User: What is the target, and where does the binder sit?

Target sequence: MTLSAYEEAIDFLQQNAIPYNEVKHEAVWTMAEANQLDLPNDVVIKNLFLKKRKTNEFFLCIVVGQKKVDFKTLAPQLQLSRSKLGFANEMDLADVLGLKPGFVTPLGLPHDEQNQVTVLLDKELQKVDSIGIHPNSNTATVFVTYEDLLKIIKYSHHQMMIVDLD

Starting minibinder: MTEEELQEEAHKAFAILYKKAQGSPPPEGLAKAKRTKEEIAILFKYYALYKKAEGNPAKEDEVLFDFEEEFPQYLVI

Predicted complex (target, then binder):
Amino acid sequence: MTLSAYEEAIDFLQQNAIPYNEVKHEAVWTMAEANQLDLPNDVVIKNLFLKKRKTNEFFLCIVVGQKKVDFKTLAPQLQLSRSKLGFANEMDLADVLGLKPGFVTPLGLPHDEQNQVTVLLDKELQKVDSIGIHPNSNTATVFVTYEDLLKIIKYSHHQMMIVDLD
Amino acid sequence: MTEEELQEEAHKAFAILYKKAQGSPPPEGLAKAKRTKEEIAILFKYYALYKKAEGNPAKEDEVLFDFEEEFPQYLVI
């Protein structure tokens, strides 16, 4: 019997002794649906799975959700022109992170055994007391500290960098 | 136009734009999600821009790139 994607995410947290709080809820597909939830932390976090176009280089951008990500601002920080940065597609998401659209989360990083993903951390995340991420399911949210988010990235053997999205 | 009809047209626009940007249809939960007035406006804007660009791959890519930047479908709590 194989573990579900949810069970794999929880096992990763437990095996690495990463503390978390979990809240279960109805499925969340949109910002509007997420904003209707009565969760202990009302700061919305969004995850963008990006691709250096025509390559197998990927980025997972973790953003304080009240700001719009401007690729004209982001791409130069990656030493790319805007035209070289795009969104990864559903096939990329499944192959690299083992995830489906609407389920993007840093807890998919352990699936990327080839370490093709660099994590881009919104510098404003450092100010968030509790960071909500999906445990590979859009019917639950786990809350971790910023420092424990960094552990998730490090223990999954991925590089990270802080980006300025203001 | 009723609210239900407006939602249906928004869902159609989203499905077309999503498939062109992502290469596959959206999952049902995302495809059928209730859209706000702001989201509907964005969907109709980019659907119109996409139809104007249709047949020109470079312009199609530009429109879809701008659409995904303004309407990211990977929003999570």

Advisor: The target is a YbaK/proline--tRNA ligase associated domain protein from Lactobacillaceae. Its site combines aromatic residues (W29, F71, F87), charged ones (D70, R82, E90) and a loop spanning P101 to V104. The 77-residue binder lays its fourth helix against F71, R82 and F87, while its tail reaches toward target H134. All structures and effects here come from prediction, with no binding measurements behind them.

User: What happens with the binder replacements Q22H and L30K?

Advisor: This mutant is predicted to impair binding. In the starting design, Q22 hydrogen-bonds to the backbone of target E90, and L30 rests on target W29. The mutant cannot be placed reliably, and the two effects cannot be separated.

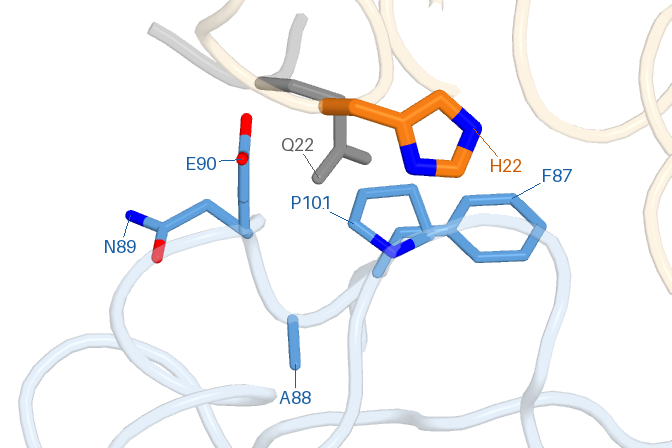
Q22H near target N89 and E90, with the old side chain gray, the new one orange and target residues blue. The close-ups each come from a single predicted structure, whose polar contacts are dashed; some don't hold up in repeat predictions, and the text doesn't count them.

User: What about F65H, E68Q, Q73N and I77L?

Advisor: Together they give a predicted gain and become part of the best design so far. F65 lay against target F71 and R82; H65 meets R53 and R82 and hydrogen-bonds to the backbone of target L85. Q68 stays on target F87, N73 grazes it, and residue 77 moves from target A34 to H134. Histidine's polar ring may help, but no replacement is tested alone.

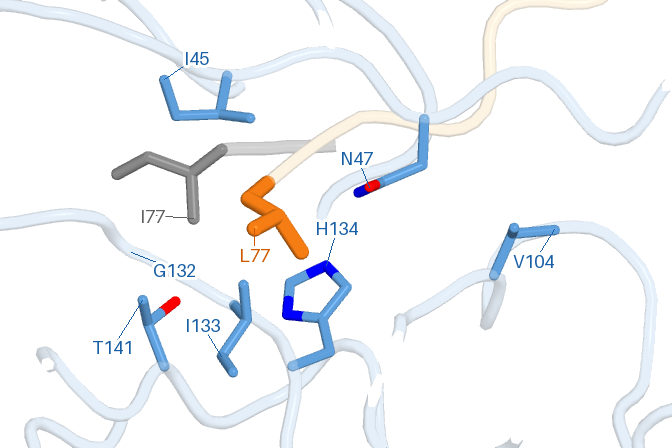
I77L near target I45, V104 and H134.

User: And V76N on that design?

Advisor: It is predicted to be neutral and is not kept. V76 only brushes the target, whereas asparagine hydrogen-bonds to the backbone of target F103 and V104. The cost of stripping water from the amide may offset those bonds.

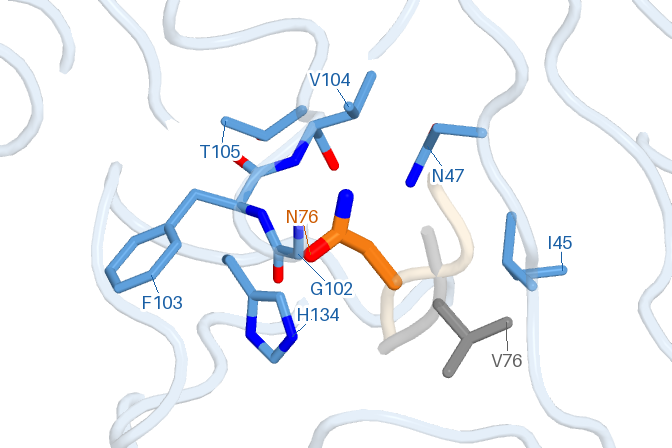
V76N beside target F103, V104 and H134.

User: How do S24A, E69R, Y74M and L77E fare?

Advisor: They bring a large predicted loss, with no dependable pose. Previously, S24 hydrogen-bonded to target E90, E69 paired with target R82, and L77 leaned on target H134; Y74 had no lasting contact. Placing arginine beside R82 is a plausible cause, though not an isolated one.

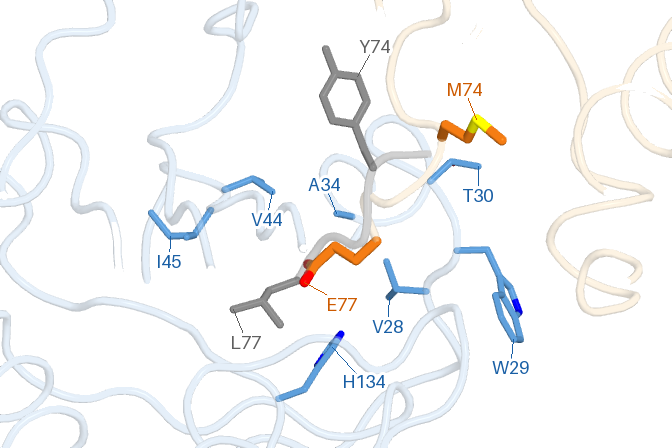
L77E and Y74M laid onto the earlier pose, with target W29, A34 and H134.

User: What do P25F and L30R do?

Advisor: The pair is predicted to be deleterious. P25 skimmed target E90, while phenylalanine finds no stable partner, and R30 lies on target W29 as leucine did. Binder Y18 and Q22 even gain packing on E90, so the contacts do not readily explain the loss.

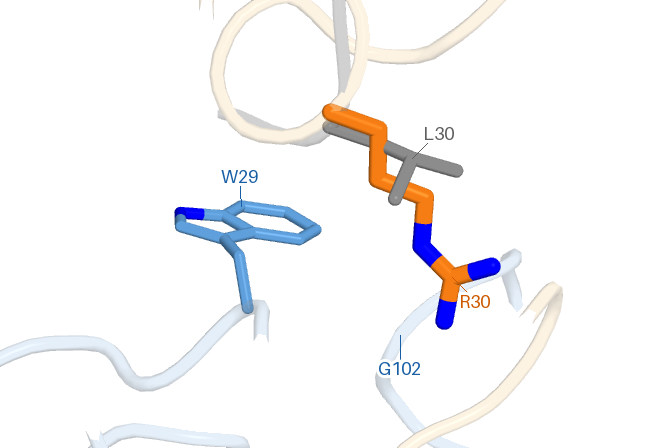
L30R with target W29 and G102.

User: How about Q22Y alone?

Advisor: Predicted binding is essentially unchanged, so glutamine stays. Tyrosine gives up the contact with target N89 and the hydrogen bond to the E90 backbone, settling against target F87 instead. This and new packing by binder S24 and L75 may compensate.

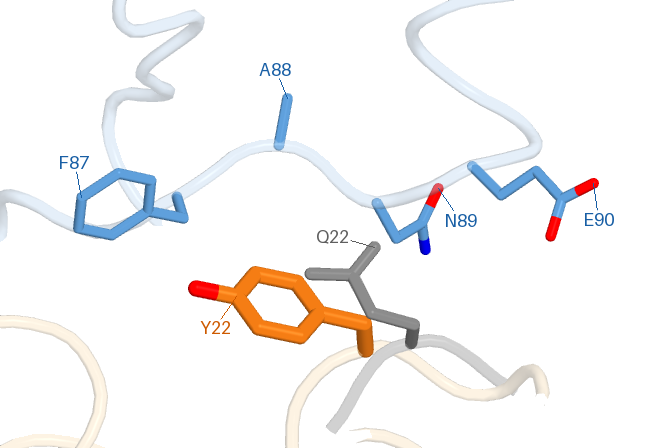
Q22Y beside target F87, N89 and E90.

User: And Q22T, S24V, D66S and E69K together?

Advisor: They are predicted to impair binding severely, and the binder's placement becomes uncertain. The mutant removes both side chains that hydrogen-bonded to target E90 and both carboxylates that paired with target R82. Lysine may also repel R82, but the individual costs are unknown.

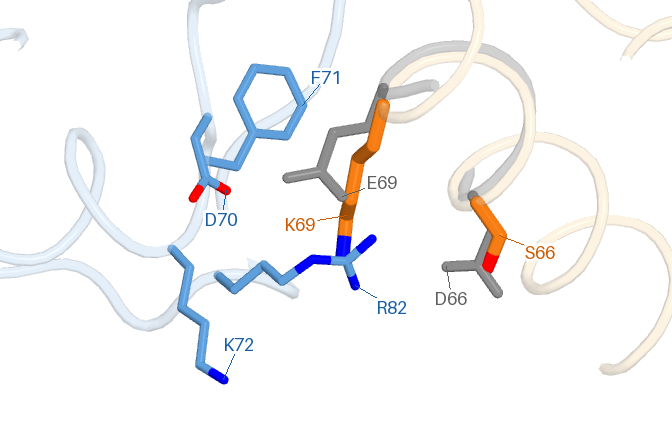
E69K and D66S laid onto the earlier pose, near target D70, F71 and R82.

User: What does E69D do by itself?

Advisor: It gives a predicted loss. Aspartate retains the salt bridge to target R82 and the packing on F71, but loses the hydrogen bond to the F71 backbone. Being one carbon shorter, it probably cannot reach both partners, which suggests that charge alone is insufficient here.

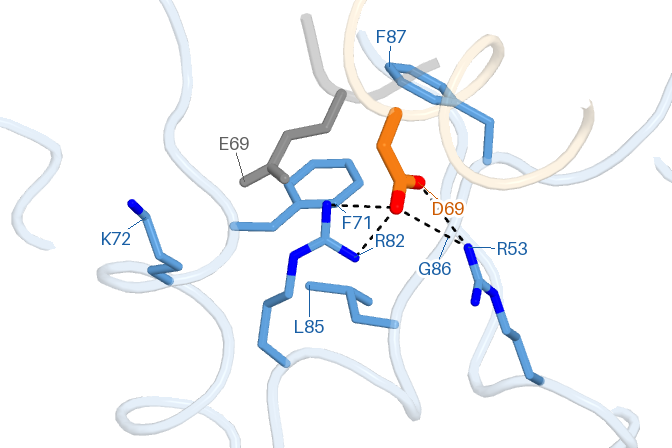
E69D near target F71, K72 and R82.

User: What about P27A?

Advisor: The replacement is predicted to be neutral, and proline is retained. P27 touches target W29 and P101, whereas alanine touches only W29. The P101 contact seems dispensable, although binder Y18 also picks up a contact with target E90.

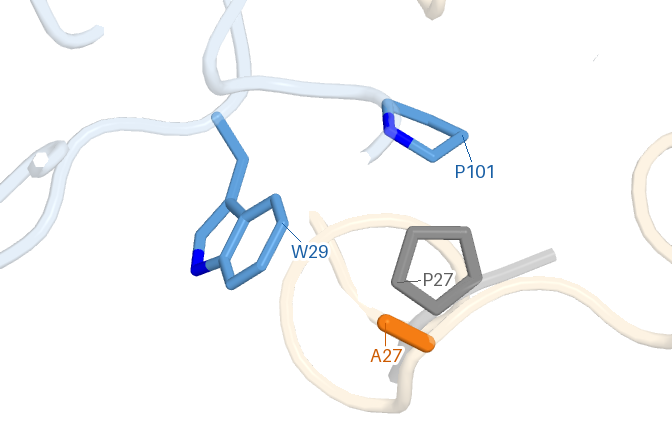
P27A with target W29 and P101.

User: And V76K?

Advisor: This is predicted to be strongly deleterious. Valine made only light contact with target M31, I45, K46 and H134, yet lysine leaves no trustworthy pose. Since asparagine is tolerated, length or positive charge near target K46 is a likelier problem than polarity.

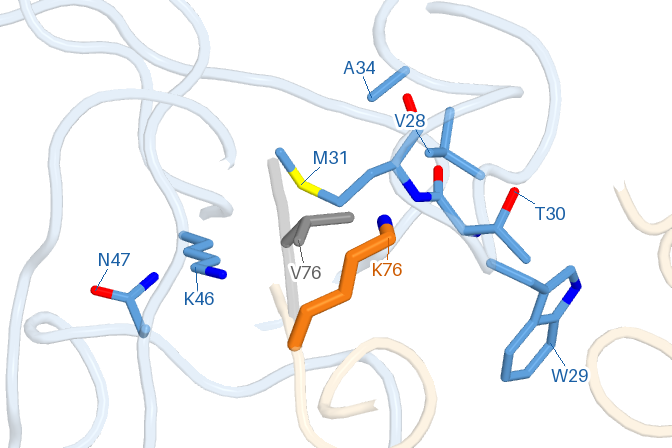
V76K near target M31, K46 and N47.

User: How do S24R and Y74R turn out?

Advisor: A large loss is predicted, with no clear binding arrangement. Serine's hydrogen bond to target E90 is removed, while Y74 had no consistent partner to lose. Long, positive side chains may fit poorly, but either replacement could be responsible.

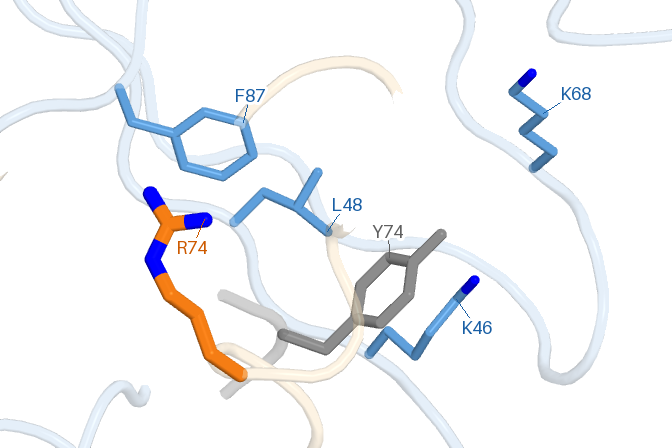
Y74R laid onto the earlier pose, near target K46, L48 and K68.

User: What about L75M and L77I?

Advisor: This mutant is predicted to improve binding and becomes the best design so far. Where L75 made glancing contacts, M75 nestles against target G102, F103, V104, H134 and N138, and its backbone bonds to that of target N47. Residue 77, isoleucine again, goes from resting on target H134 to packing against A34, L39 and V44, among others, with backbone hydrogen bonds to target I45 and H134. Binder V76 also gains packing on target M31 and A34. The pair appears to seat the whole tail more closely.

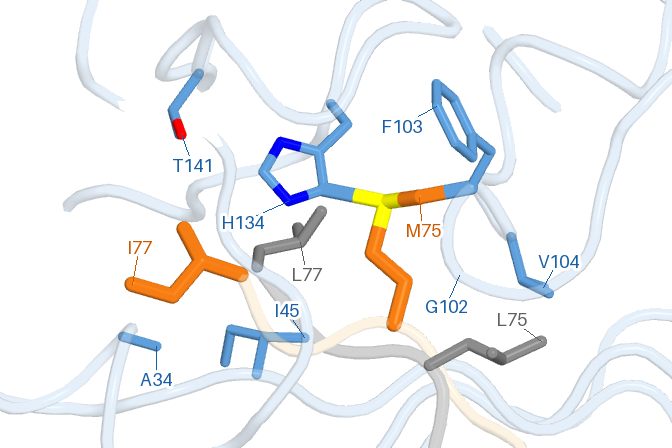
L77I and L75M with target A34, I45, F103 and H134.

User: From there, what do Q22N, R35V, E69D and N73V do?

Advisor: They produce a large predicted loss, and no pose is credible. Q22 and E69, both hydrogen-bonded to the target backbone, are shortened; R35 and N73 had only marginal contacts. E69D was unfavorable alone, so it probably contributes.

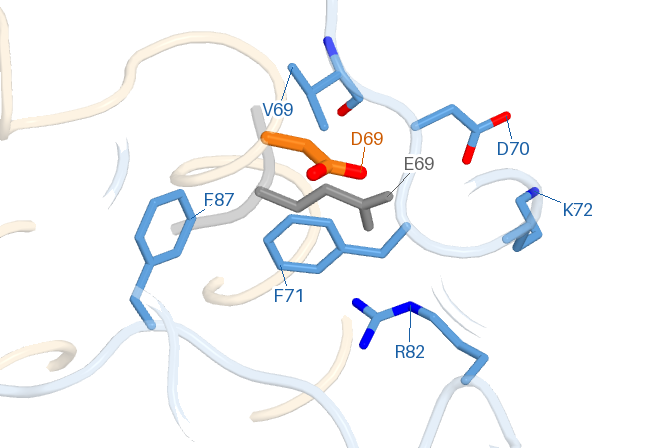
E69D with target D70, F71 and R82.

User: And Q68N, E69R, N73D and V76A?

Advisor: These are predicted to impair binding greatly. The binder shifts, R69 loses glutamate's links to target F71 and R82, and N68 scarcely reaches target F87. A76 gives up valine's packing, while D73 meets target M31. Binder H65 also loses its bond to target L85. Charge reversal at 69 is again a suspect, though never tested alone.

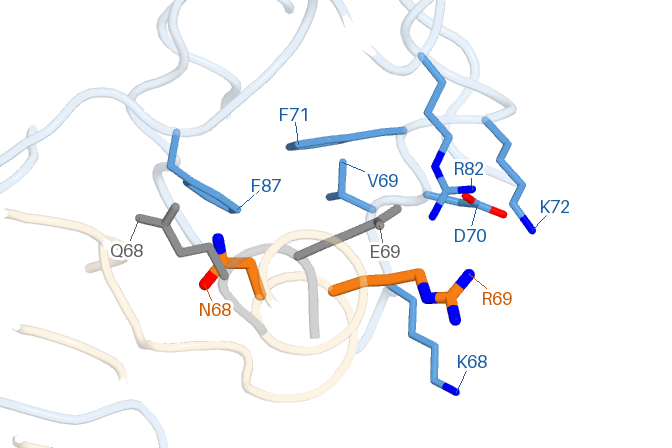
E69R and Q68N near target F71, R82 and F87.

User: What happens with P72F?

Advisor: It is predicted to be highly beneficial and is kept. Both proline and phenylalanine lie against target F87, but the binder repositions. Q22 switches its hydrogen bond from the backbone of target E90 to that of A88, N73 gains a backbone bond to target K46, and Y74 leaves target K46 and L48. An aromatic ring may suit F87 better, and removing proline may relax the helix.

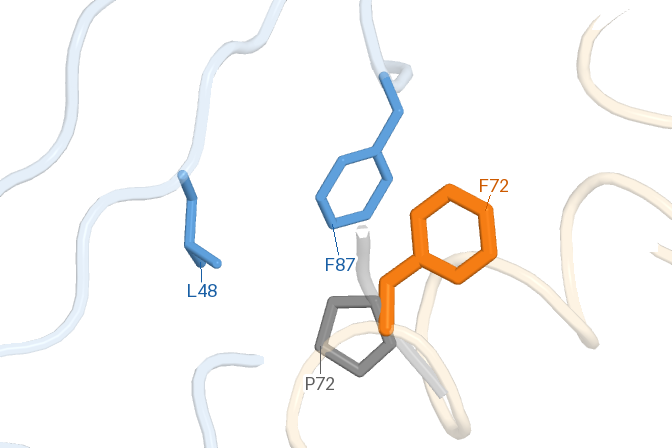
P72F beside target L48 and F87.

User: Which design is best overall?

Advisor: The one carrying F65H, E68Q, P72F, Q73N and L75M, a large predicted gain over the start with a confidently modelled interface.

Its sequence: MTEEELQEEAHKAFAILYKKAQGSPPPEGLAKAKRTKEEIAILFKYYALYKKAEGNPAKEDEVLHDFQEEFFNYMVI

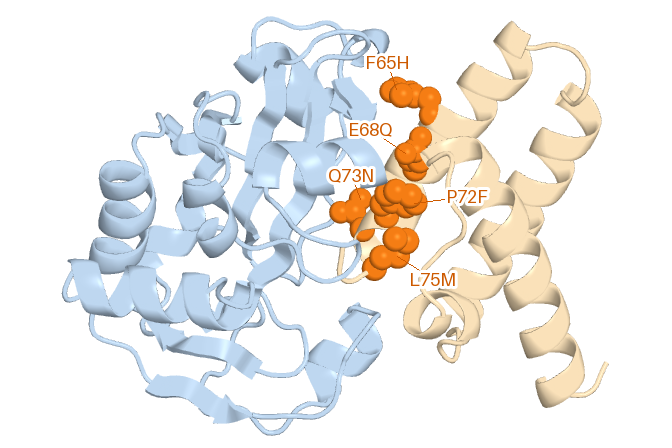
The final complex, with the target pale blue, the binder pale orange and side chains that differ from the start as orange spheres.

User: What does this target want from a binder?

Advisor: The predictions favor a fourth helix combining acidic and aromatic side chains. Binder D61 pairs with target R53, and D66 and E69 with target R82; glutamate at 69 also reaches the F71 backbone. Phenylalanine at 72, against target F87, is the clearest single gain. H65 and N73 supply hydrogen bonds, although their benefit is seen only within a group.

Around that helix, binder Q22 and S24 hydrogen-bond to target A88 and E90, while P27 and L30 cover target W29. Positions 22 and 27 tolerate some change. A hydrophobic tail that pairs with the target's backbone is also favored, though its partners depend on the pose: in the final model, V76 bonds to target W29, and I77 to G102 and F103.

The predictions argue against shortening E69, placing lysine at 76, and combinations that introduce positive charge at 30, 69 or 74.